A lone histidine sits among the leucines, alanines, methionine and phenylalanine of a largely helical site on protein YciF from Verrucomicrobiota, the target of the nanobody described here. All structures and binding effects below come from computation, and none has been measured.

Target sequence: MKLDTLQKLYTEELRDLYNAENQLLKALPKMAKAASSEELKNAFEKHLEQTKGHVERLEQVFEELGETRRVRHAVL

Starting nanobody: QVQLQESGGGLVQPGGSLRLSCAASGSISRLNFMGWYRQAPGKQREPVAISFGGGPIYYAEPVKGRFTISRDNAQNKVYLQMNSLKPEDTAVYYCWLFDVVTESQSWGQGTQVTVSS

A model of the two together, with the target as the first chain:
């Protein structure tokens, strides 16, 4: 398997995780709003904050992959 | 659709323990929440414990320190270990699943837990 093919598979796995975390971003506020108790609402809100952190880290990884490729082209 | 099957309910004395199990089958997204609700006679169904997979765990205040939820994500099973049971824990306990992708809820048929001396 070529190195470029491994990088594409790795990136696809990260995009799958990103999609899942974004689905949570959409669902968790709705569940918090619908929660029947303050304690359950707080649990959903805590999960939402963790999910936002996961999304930010994934976006940073994607940016680093893009910048790494751009730097290599610019050196040419 | 999703089917949920609870087991492990029964009659127990105060201070006793029970372990509930729930198996989910059917078309279930990998991104799902599982947990337990309960309904005592004449009361509304209320959440008891919810597992968000890799996220935080919710426990209702009356059960904290006495109940422990655990989950087998690979088999879509959820468990509730109930210790130091009290008469006020008497209820029908329902397994609950929320599919995050389809935004749908599923409920089991319920298992009776009766705590009496």

Each mutant is built on, and compared with, the best design so far, called the parent. The first parent is the starting nanobody, which cannot be placed reliably on the target.

A mutant combining F33I in CDR1 with F52I and Y58N in CDR2 is predicted to bind more weakly than the parent. Three aromatic rings are removed, but neither design has a dependable pose, so contacts cannot explain the result.

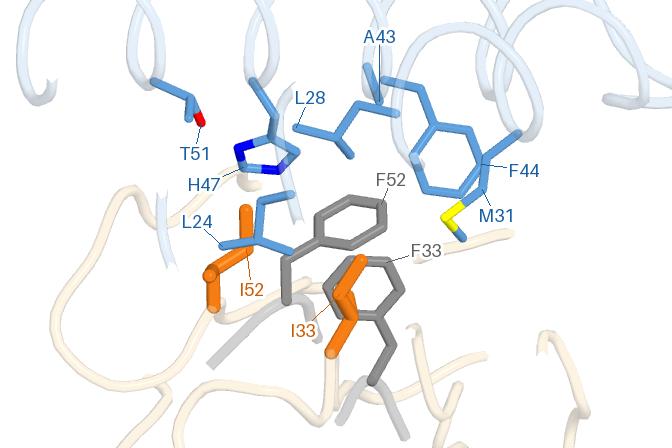
F33I and F52I with target residues including L24, M31, F44 and H47, showing old side chains in gray, new ones in orange and the target's in blue. In every panel, a dashed line is a polar contact in that particular model; the text goes by what most predictions agree on, which may be fewer bonds.

With F33D, P56H in CDR2 and V100Q in CDR3, the nanobody comes out behind in the prediction. All three side chains become more polar, and the binding mode remains unresolved.

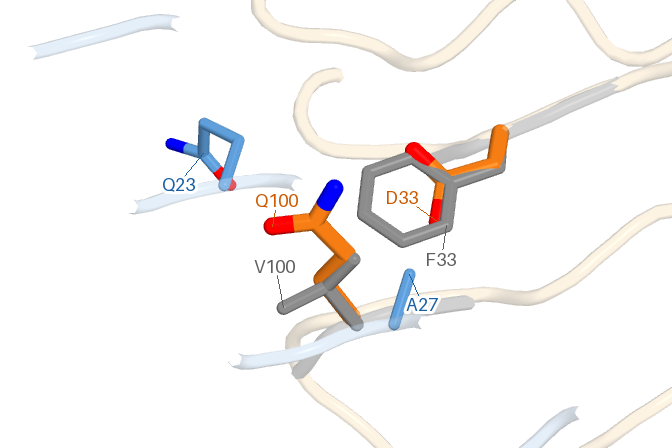
F33D and V100Q with target Q23 and A27, the parent laid onto the mutant's pose.

The single swap I50K in CDR2 is computed to be unfavorable. A flexible, charged side chain replaces a branched hydrophobic one, with no trustworthy contacts to show why this matters.

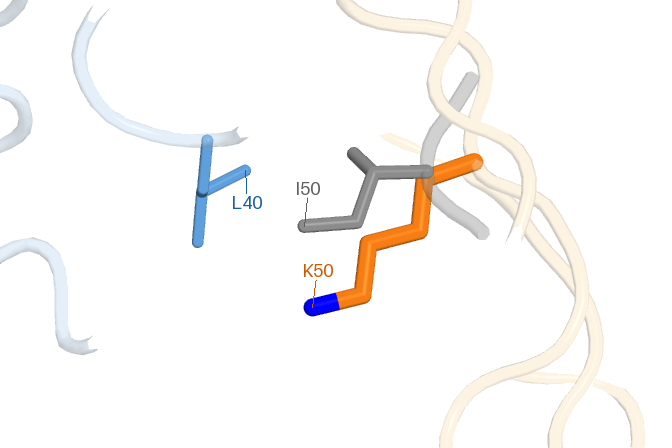
I50K with target L40.

V100L alone is predicted to be harmful. It lengthens a CDR3 side chain by one carbon and leaves the placement uncertain.

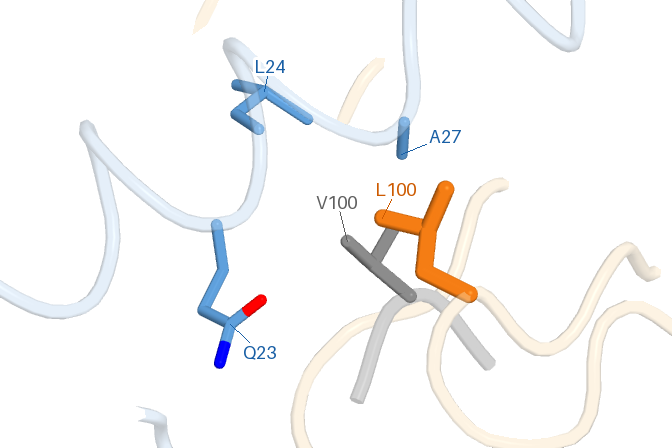
V100L with target Q23, L24 and A27.

Together, L31S in CDR1, F33I and Y58R come out behind in the prediction. Two rings and a leucine are given up, again without a credible pose, and the starting nanobody remains the parent.

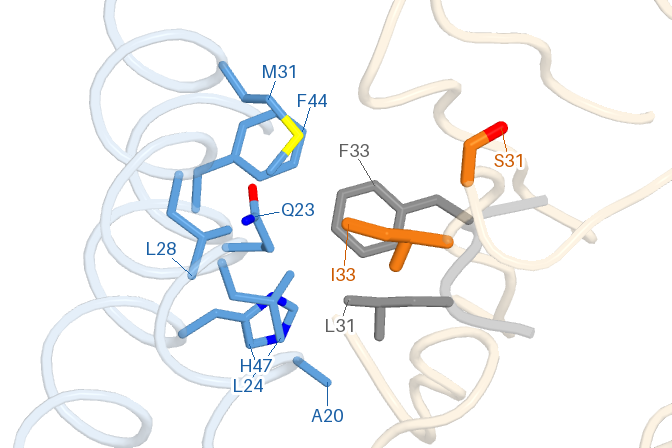
F33I and L31S with target residues including A20, Q23, M31 and H47.

The F33Y mutant is predicted to bind more tightly and becomes the parent. A well-defined pose emerges, in which the nanobody's Y33 rests against target L28, M31 and F44 and forms a hydrogen bond with H47, the site's histidine. Only a hydroxyl has been added. The ring probably suits the hydrophobic patch, while the directional bond from the hydroxyl may settle its orientation as phenylalanine cannot.

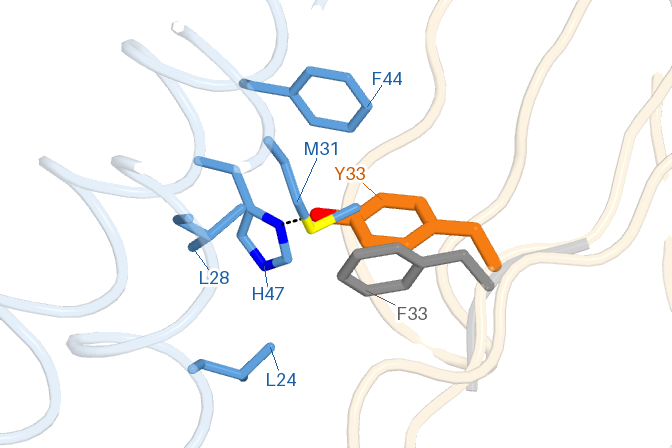
F33Y with target L24, L28, M31, F44 and H47.

Combining L31G with V100W and E103Q in CDR3 is computed to be strongly unfavorable. In the parent, L31 lies against target A20 and Q23, V100 meets target L24, and E103 forms a salt bridge with target K30. The mutant has no reliable pose. Lost packing, added bulk and a neutralized charge could each contribute.

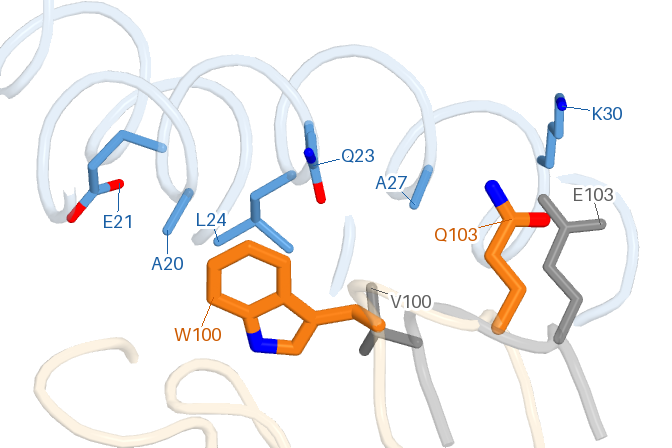
V100W and E103Q with target residues including Q23, L24, A27 and K30.

The mutant carrying R30E in CDR1, Y33H and I50T is predicted to bind far more weakly. The parent's R30 has no lasting partner, but its Y33 occupies the hydrophobic patch and its I50 contacts target L40. After the swaps, the placement becomes uncertain. Histidine and threonine, smaller and more polar than the residues they replace, may cover these surfaces poorly, although the charge reversal could also matter.

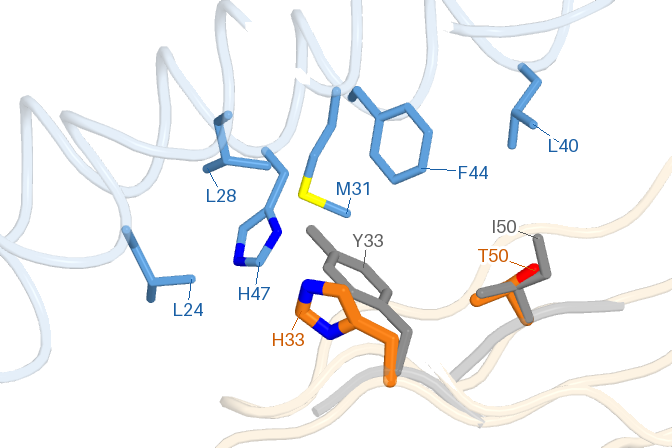
Y33H and I50T with target residues including M31, L40, F44 and H47, the mutant laid onto the parent's pose.

L31V, with G53E and G55I in CDR2, comes out ahead in the prediction, and all three swaps are kept. The nanobody's V31 contacts target A20 and L24, where leucine met A20 and Q23, while positions 53 and 55 still lack stable partners. Elsewhere in the nanobody, Y33 gains target L24, I57 gains target F44, and P56 leaves target H47. The loops may sit better on the hydrophobic surface, but no single swap can be credited.

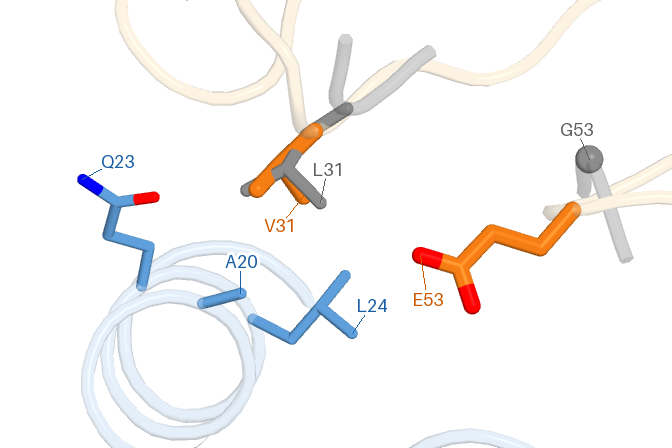
L31V and G53E with target A20, Q23 and L24.

N32Y, F52H and T102D, one in each CDR, are jointly computed to be favorable and pass into the parent. Nanobody positions 32 and 102 make no persistent target contact before or after, and H52 keeps the phenylalanine's contact with target H47 but not with L24. The gain may be indirect: the nanobody's R30 now pairs with target D16 and lies against A20, and its E61 is no longer near the like charge of target E39.

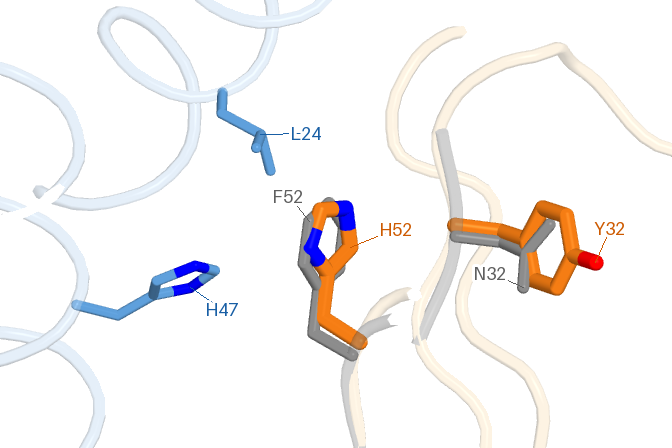
F52H and N32Y with target L24 and H47.

A mutant with H52F, Y58W and the CDR3 swap F98I falls far behind in the prediction. The local contacts hardly explain this, since F52 regains target L24, W58 covers target E39, L40 and A43 as tyrosine did, and I98 still meets target M31. However, the nanobody's R30 loses its salt bridge to target D16 and its V31 loses target Q23, suggesting that the new shapes disturb how CDR1 sits.

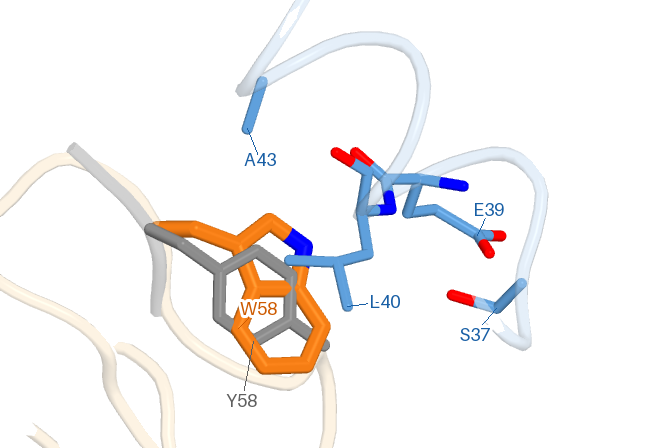
Y58W with target S37, E39, L40 and A43.

On its own, E103P is predicted to be harmful. The glutamate's salt bridge to target K30 disappears, and proline offers no regular contact in its place. The charge pair therefore appears useful, though proline may also constrain the CDR3 backbone.

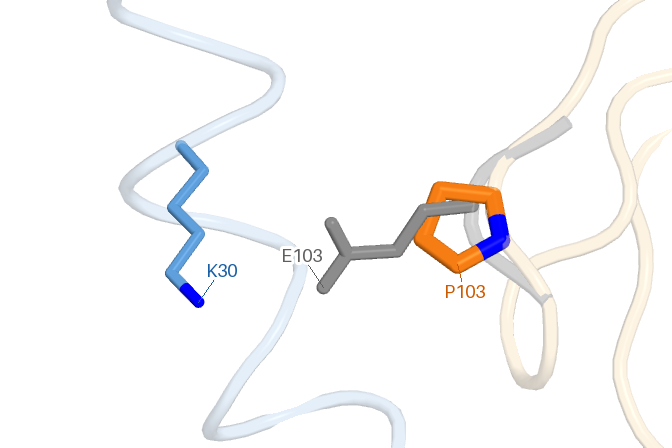
E103P with target K30.

Y33K, F98L and V101L together are computed to be highly unfavorable. In the parent, Y33 nestles among target L24, M31, F44 and H47, F98 also contacts target M31, and V101 in CDR3 only grazes target Q23. The mutant cannot be positioned with confidence. A charged lysine is a plausible misfit for this hydrophobic patch, but its effect is not isolated.

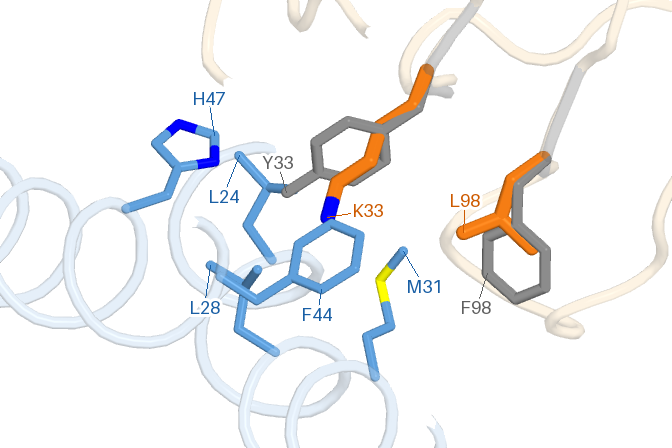
Y33K and F98L with target L24, L28, M31, F44 and H47, the mutant laid onto the parent's pose.

With Y33A alone, the nanobody is predicted to bind much more weakly. Alanine retains only target M31, losing L24, F44 and the hydrogen bond to H47. The pose shifts, bringing nanobody P47 and I50 against target L40, and I50 against target F44, while nanobody R30 and V31 lose target A20 and the salt bridge to target D16 breaks. The tyrosine thus seems to hold the rest of CDR1 in register.

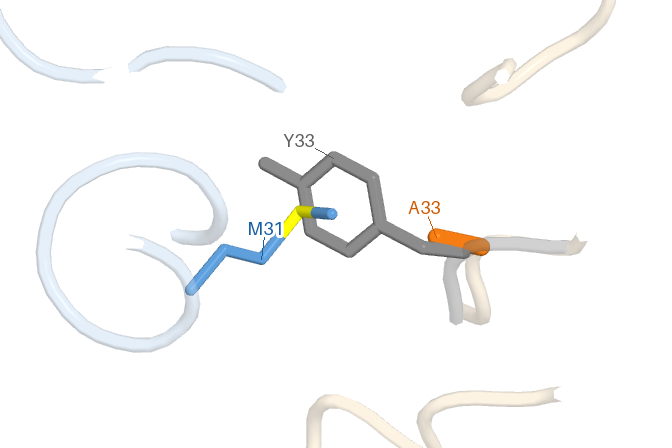
Y33A with target M31, the parent laid onto the mutant's pose.

The combination of Y33M, Y58P and E103W comes out far behind in the prediction. It removes the nanobody's hydrogen-bond partner for target H47, its ring over target E39, L40 and A43, and its countercharge to target K30. No dependable pose remains, and the cost cannot be divided among the swaps.

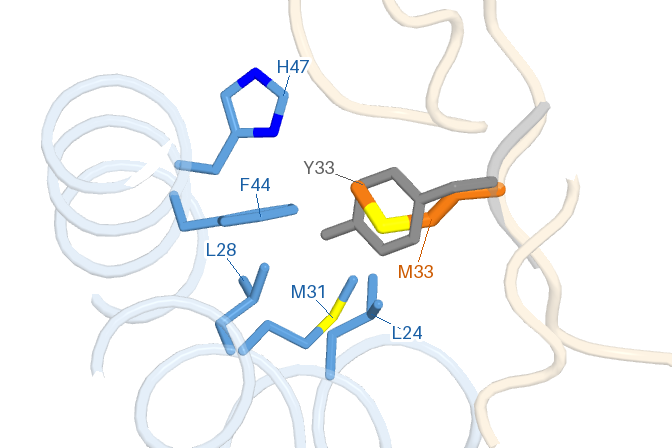
Y33M with target L24, L28, M31, F44 and H47.

Introducing R30N, I50L and F98A is computed to be unfavorable. N30 cannot form the salt bridge to target D16 and merely brushes A20, while A98 no longer reaches target M31. L50 skims target L40 and F44, little more than isoleucine's light contact with L40. Target Q23 exchanges nanobody V31 for V100. The missing charge pair and ring are the likeliest causes.

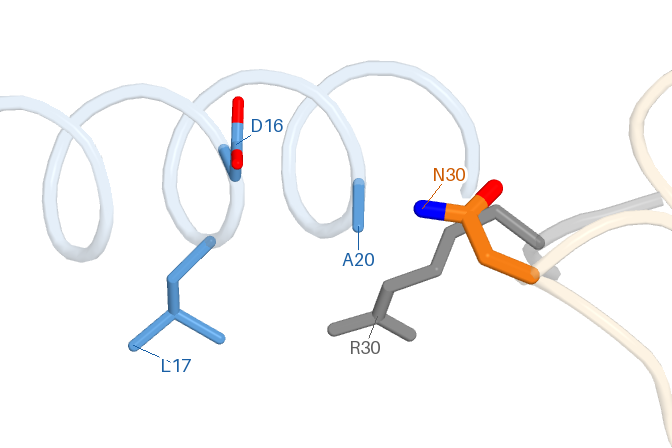
R30N with target D16, L17 and A20.

The best design overall carries L31V, N32Y, F33Y, F52H, G53E, G55I and T102D. It has a confidently modelled interface and is predicted to bind far more tightly than the starting nanobody.

Final sequence: QVQLQESGGGLVQPGGSLRLSCAASGSISRVYYMGWYRQAPGKQREPVAISHEGIPIYYAEPVKGRFTISRDNAQNKVYLQMNSLKPEDTAVYYCWLFDVVDESQSWGQGTQVTVSS

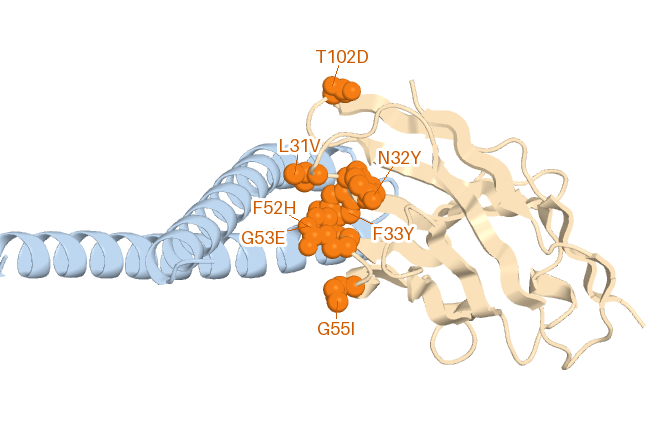
The whole final complex, with the target in pale blue, the nanobody in pale orange and side chains that differ from the start as orange spheres.

Against this target, the predictions favor above all a tyrosine at nanobody position 33, with its ring against target L24, M31 and F44 and a hydrogen bond to target H47. Phenylalanine and alanine each fare worse in direct comparison, and every combination placing another residue there also falls behind. Around this anchor, the favored design sets a compact V31 against target A20, Q23 and L24, H52 against target H47, I57 against target F44, an aromatic Y58 over target E39, L40 and A43, and an aromatic F98 against target M31. None of these is tested singly, so their preferences are less certain.

Complementary charges flank the hydrophobic center, with nanobody R30 facing target D16 and nanobody E103 facing target K30. The predictions disfavor mutants that break either pair or strip the aromatic rings from the interface, and keeping a residue's local contacts is no safeguard when neighboring loops lose theirs.